Client: The target is a DNA ligase D 3'-phosphoesterase domain-containing protein from a Candidatus Aenigmatarchaeota archaeon.

Target sequence: MPEKKKIFVVHDHRSKQHHFDFRLQWKGSLKSWAIPKKIDPKNLTSRKLAIPTENHPLSYASFQGTIQEGYGKGTVKIWDSGEWEPISLKENKWVFTLKGKRLKGTFVLVRFPAGWLFFKKKS

Starting nanobody, numbered sequentially along the chain: QVQLQESGGGLVQPGGSLRLSCAASGSISDNIELGWYRQAPGKQRELVAAILPRGRRAYADSVKGRFTISRDNAKNTVYLQMNSLKPEDTAVYYCTAWLLTSTNDYWGQGTQVTVSS

Consultant: Every structure and binding outcome here is a computed prediction, with nothing measured in an assay.

Client: What happens with R57->K and Y59->W, both in the binder's CDR2?

Consultant: Predicted binding is much weaker. Originally, R57 makes a backbone hydrogen bond with target Q68 and a salt bridge with E69, while Y59 bonds to the backbone of T66 and rests against Q68. CDR2 thus lies along a target strand. The mutant cannot be placed reliably, so its contacts are unknown, and neither mutation can be blamed alone.

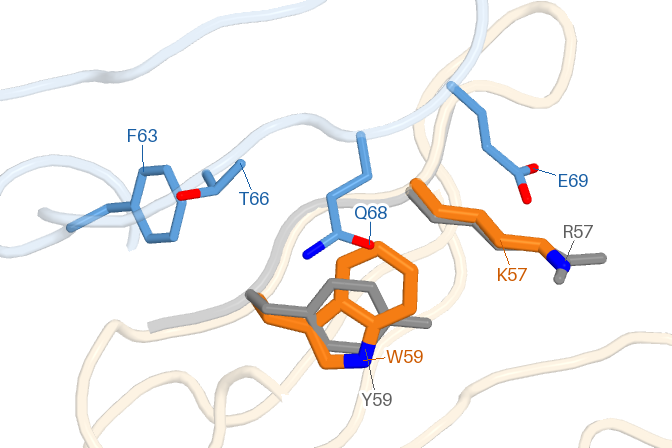
Y59->W and R57->K near target F63, T66, Q68 and E69, with old side chains gray, new ones orange and target residues blue. Here and below, any dashes link polar atoms that lie close in one sampled model; some don't hold up in repeat predictions, and the text doesn't count them.

Client: How about Y59->L with W98->L in CDR3?

Consultant: This pair weakens predicted binding. Binder W98 lies against target S29 and the loop residues N55, H56 and P57. Both mutations replace an aromatic ring with a smaller, branched group, which may cover the surface less well, but there is no dependable model of the complex to confirm that.

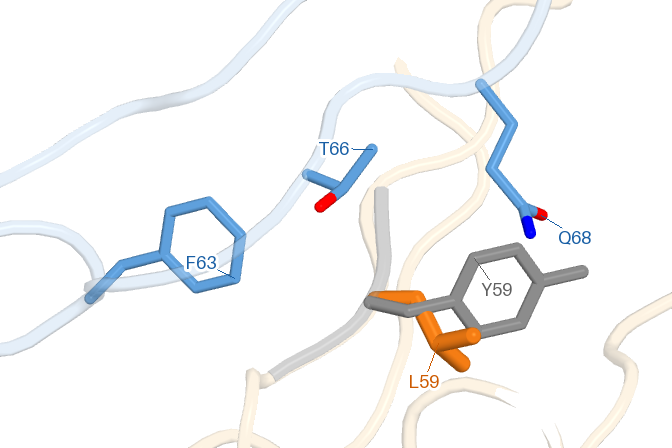
Y59->L beside target F63, T66 and Q68.

Client: And L52->A in CDR2, with L100->I and T103->I in CDR3?

Consultant: Predicted binding is far weaker. Binder L52 sits against target I67, L100 has no lasting contact, and T103 only grazes K27 and G28. Alanine might give up useful hydrophobic packing, though the mutant's position is uncertain and the mutations cannot be separated.

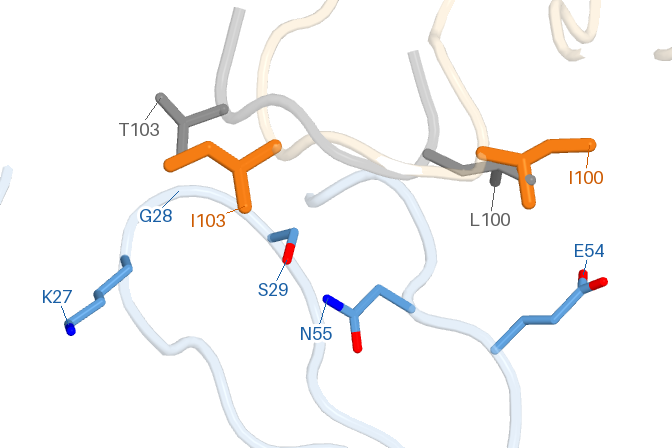
T103->I and L100->I near target K27, G28, S29, E54 and N55.

Client: What do I32->Y in CDR1 and L100->V do?

Consultant: They make predicted binding stronger, and this mutant becomes the running best. Neither position touches the target consistently, before or after. Binder R57 gains a backbone hydrogen bond to target E69, so the loops may settle differently, but direct contacts at the mutated sites don't explain the gain.

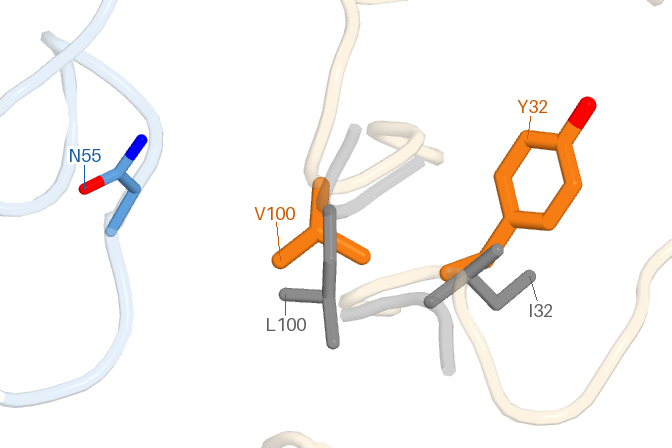
I32->Y and L100->V with target N55.

Client: On that background, what about A58->T in CDR2 and V100->S?

Consultant: The prediction is for much weaker binding, with no trustworthy placement. Binder A58 tucks against target F63 and I67, a hydrophobic spot that may not accommodate a larger, polar threonine. V100 has no regular contact to lose, but serine could alter its loop, so either mutation may matter.

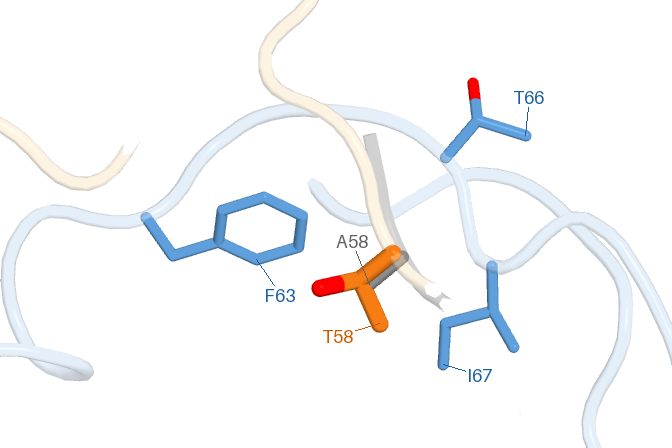
A58->T beside target F63, T66 and I67.

Client: What does E33->I in CDR1 do alone?

Consultant: It leaves predicted binding weaker. Binder E33 hydrogen-bonds to target H56 and lies against P57. Isoleucine cannot accept that bond and merely brushes N55, H56 and P57. Binder P53 now meets target E54, but other CDR2 contacts with I67, E69 and Y71 disappear. The glutamate probably helps position the whole interface.

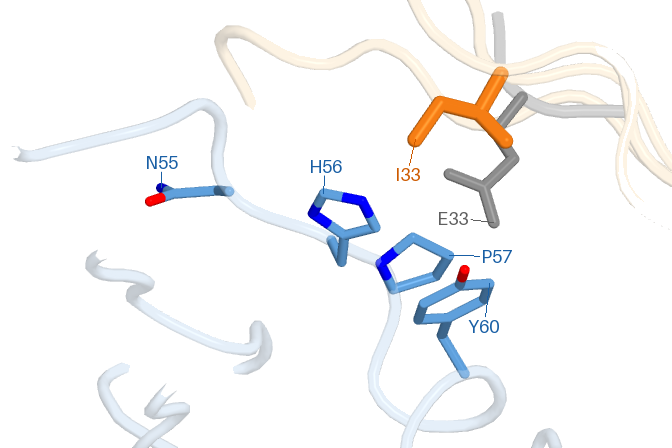
E33->I near target N55, H56, P57 and Y60.

Client: And L52->I, R56->S and R57->T together in CDR2?

Consultant: Predicted binding becomes much weaker. In the running best, binder R56 forms a salt bridge with target E54, lies along G70 and Y71, and bonds to the Y71 backbone. The mutations remove both arginines facing the acidic E54 and E69, and reshape the side chain next to I67. Losing both charges might matter, but no reliable complex emerges to show it.

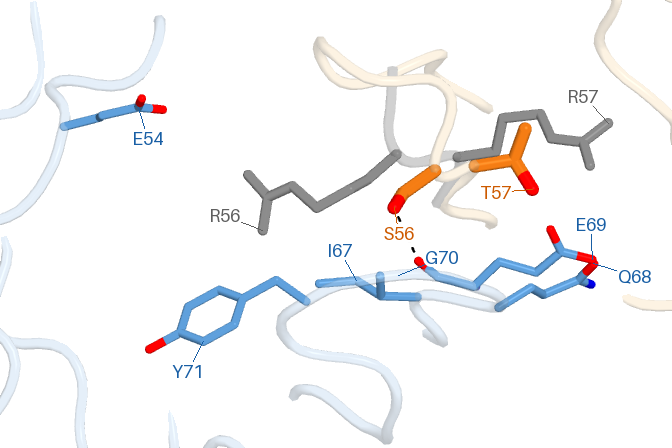
R56->S and R57->T near target E54, I67, Q68, E69, G70 and Y71.

Client: What about R56->V by itself?

Consultant: Predicted binding is about the same, so the running best stays. Valine gives up the salt bridge with target E54 and the contacts with G70 and Y71, only skimming I67 and E69. Binder L52 also slips off I67. Evidently this arginine's interactions are dispensable, perhaps because salt bridges exposed to water often contribute little.

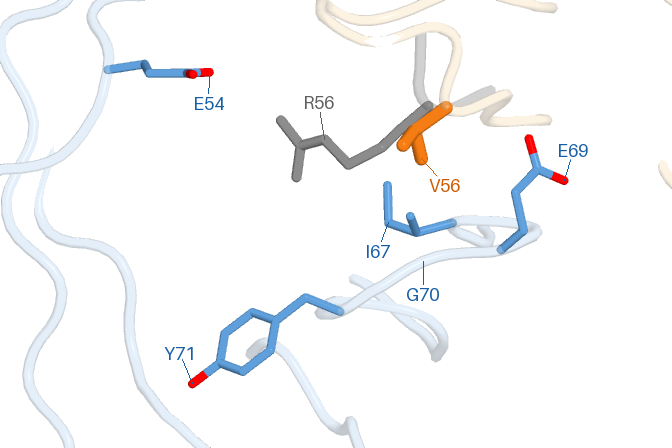
R56->V near target E54, I67, E69, G70 and Y71.

Client: How does E33->D fare?

Consultant: Binding is predicted to be far weaker, and the mutant has no convincing placement. Aspartate keeps the charge but is one carbon shorter, so it may fail to reach target H56 or cover P57. Taken with the isoleucine mutant, this suggests the site needs both glutamate's reach and its hydrogen-bonding tip.

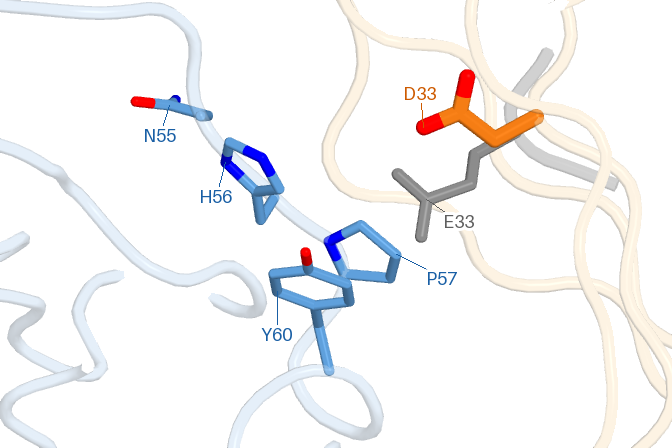
E33->D near target N55, H56, P57 and Y60.

Client: And R56->Y?

Consultant: Here predicted binding is weaker. Tyrosine rests on target E69 and G70, without arginine's bonds to E54 and Y71, and the salt bridge from binder framework D61 to target K77 disappears. Since valine loses the same arginine bonds without penalty, the likelier cause is the bulky ring shifting the binder.

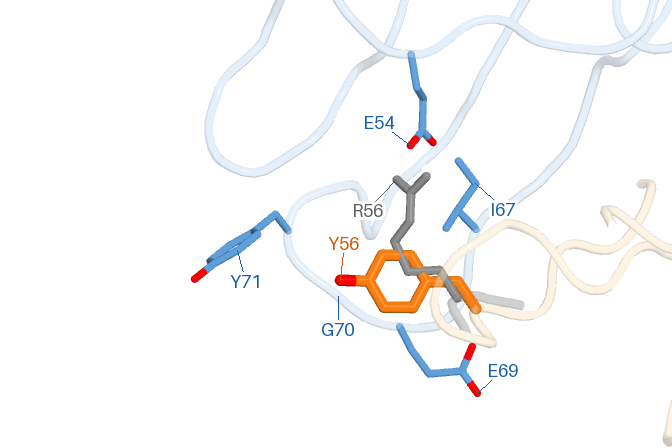
R56->Y near target E54, I67, E69, G70 and Y71.

Client: What comes of Y59->K?

Consultant: There is essentially no change in predicted binding, and it is not carried forward. Like tyrosine, lysine keeps the backbone bond to target T66 and lies against Q68, presumably using its long hydrocarbon stem. Binder L52 and A58 lose contact with target I67, and binder K64 with T66, at no evident net cost. Position 59 apparently needs no ring.

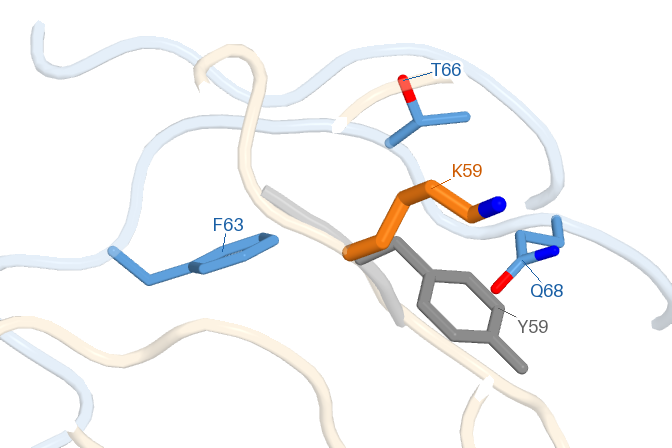
Y59->K beside target F63, T66 and Q68.

Client: What about W98->F?

Consultant: Predicted binding is stronger, making this the running best. Phenylalanine covers the same target residues as tryptophan: S29, N55, H56 and P57. The smaller ring may fit that loop more comfortably, though the contacts alone don't show why. The gain comes even though binder R56 loses its salt bridge with target E54.

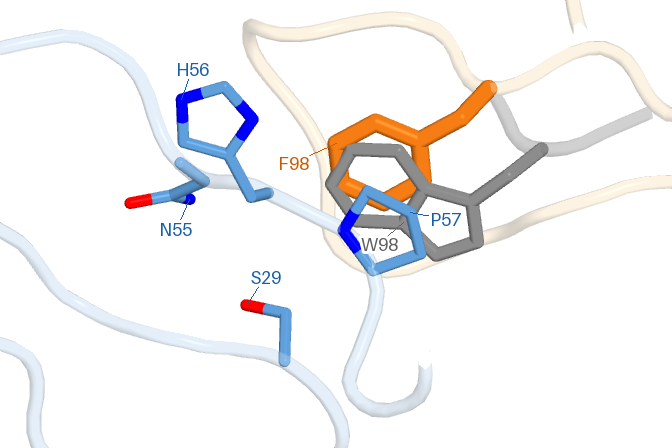
W98->F against target S29, N55, H56 and P57.

Client: And R57->P with F98->L and S102->I in CDR3?

Consultant: That combination gives much weaker predicted binding and no reliable structure. Proline lacks the backbone NH, which could disrupt pairing with target Q68, and leucine removes the ring lying on N55, H56 and P57. Binder S102 only brushes target S29 and N55 beforehand. The mutations' separate effects are unknown.

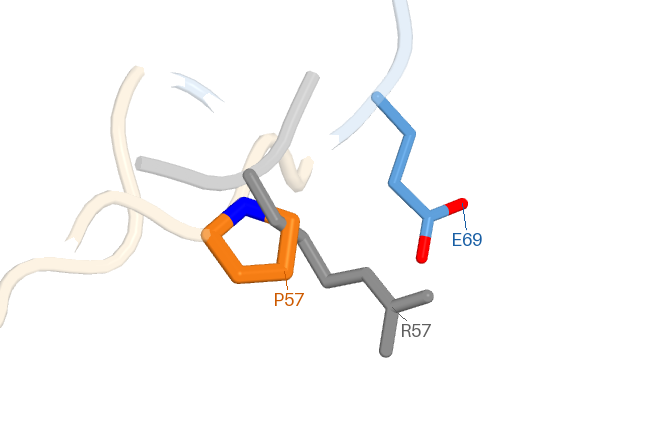
R57->P beside target E69.

Client: How does T103->N do?

Consultant: It strengthens predicted binding and joins the running best. By now binder T103 rests against target S29. Asparagine keeps that contact and adds hydrogen bonds to S29 and N55. Its amide reaches farther than threonine's hydroxyl and can both donate and accept, which plausibly suits these polar neighbors.

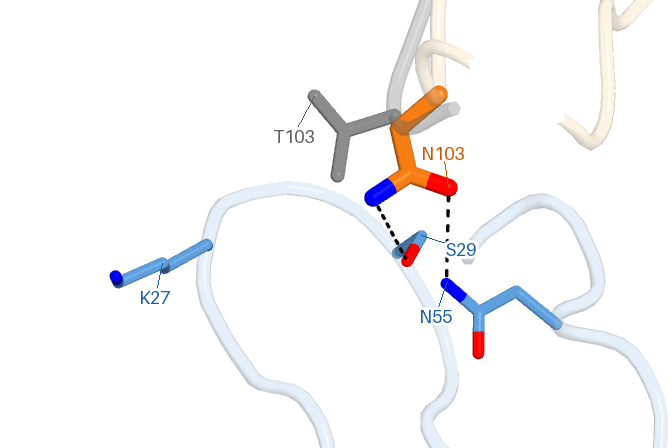
T103->N near target K27, S29 and N55.

Client: What does R57->L do?

Consultant: Predicted binding stays roughly level, so the running best is unchanged. Leucine keeps the backbone bond with target Q68 but loses the salt bridge and backbone bond to E69. Binder L52 and A58 also leave target I67, and R56 releases Y71. The strand pairing seems to matter more here than the charge.

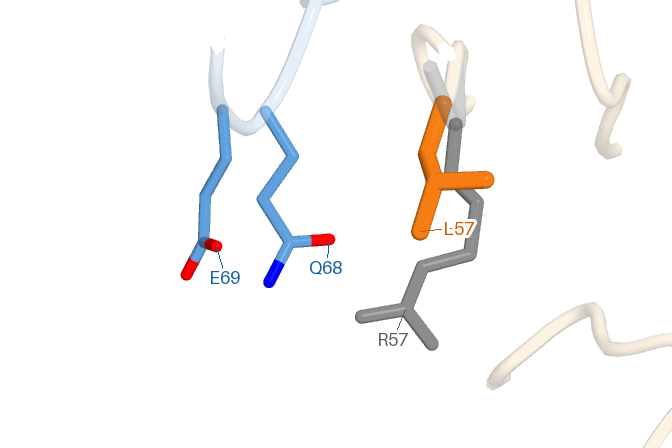
R57->L beside target Q68 and E69.

Client: And R57->L together with P53->I in CDR2 and L99->N in CDR3?

Consultant: Predicted binding comes out stronger, and all three enter the running best. Binder P53 only grazes target E54, whereas isoleucine packs against it. L57 keeps the Q68 bond, with the same losses as before, and position 99 has no stable contact as either residue. Because R57->L alone is neutral, the gain probably involves the other mutations. I53 offers the visible explanation, but it is not isolated.

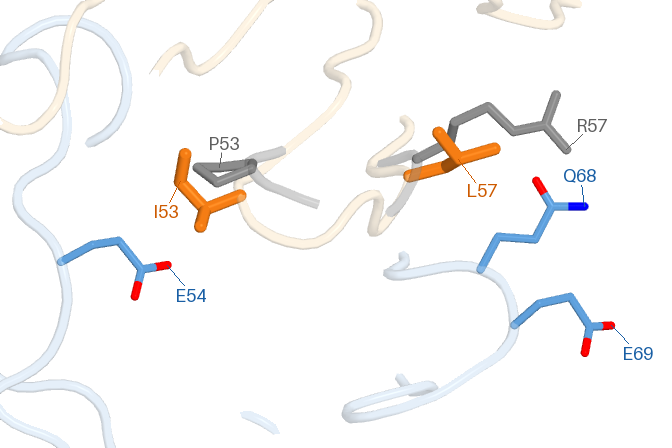
R57->L and P53->I near target E54, Q68 and E69.

Client: What about L52->W?

Consultant: Predicted binding is far weaker. In the running best, binder L52 lightly touches target H56, Y60 and I67, while tryptophan presses against all of them. More contact is not necessarily a better fit: the large ring may crowd the space beside H56, which binder E33 also engages.

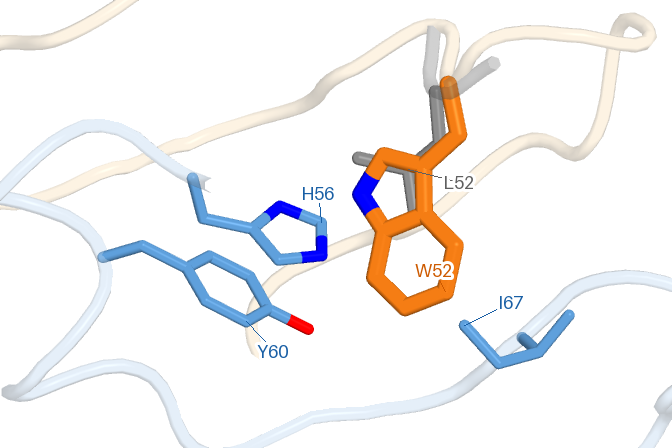
L52->W near target H56, Y60 and I67.

Client: Which design is best overall?

Consultant: The one carrying I32->Y, P53->I, R57->L, W98->F, L99->N, L100->V and T103->N. Its predicted binding is much stronger than the starting nanobody's, and its interface is modelled with confidence.

Its sequence is: QVQLQESGGGLVQPGGSLRLSCAASGSISDNYELGWYRQAPGKQRELVAAILIRGRLAYADSVKGRFTISRDNAKNTVYLQMNSLKPEDTAVYYCTAFNVTSNNDYWGQGTQVTVSS

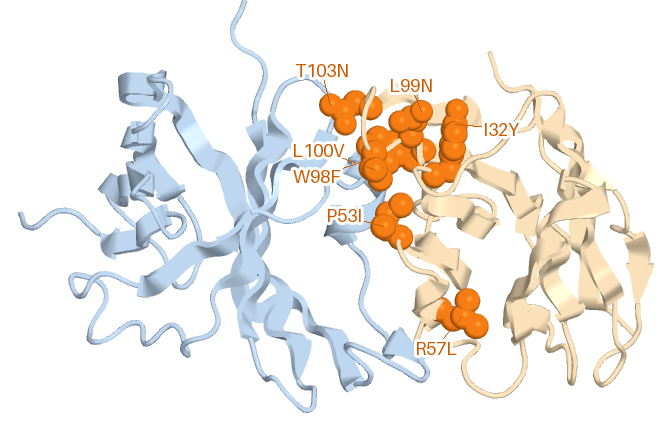
The whole final complex, with the target pale blue, the binder pale orange and side chains that differ from the start as orange spheres.

Client: So what does this target want from a binder?

Consultant: The predictions favor a close fit around the target loop from E54 to P57. That means glutamate at binder position 33 to bond with H56, a compact aromatic ring at 98, and asparagine at 103 to engage N55 and S29. Isoleucine at 53 packs against E54, though its benefit appears only in combination.

They also favor keeping the backbone pairing of binder positions 57 and 59 with target Q68 and T66. The side chains there have some freedom: arginine or leucine at 57, tyrosine or lysine at 59. Binder R56 meets target E54 again in the final model, yet valine serves about as well where tried.

The framework contributes too, with binder Y37 bonding to target S59, L47 against Y60 and F63, D61 paired with K77, and K64 against T66. These positions are never varied, so their preferences are untested.

The predictions argue against shortening E33 or making it hydrophobic, and against tryptophan at 52 or tyrosine at 56. With less certainty, since they appear only in combined mutants, they also discourage threonine in place of the small A58, proline at 57 and leucine at 98.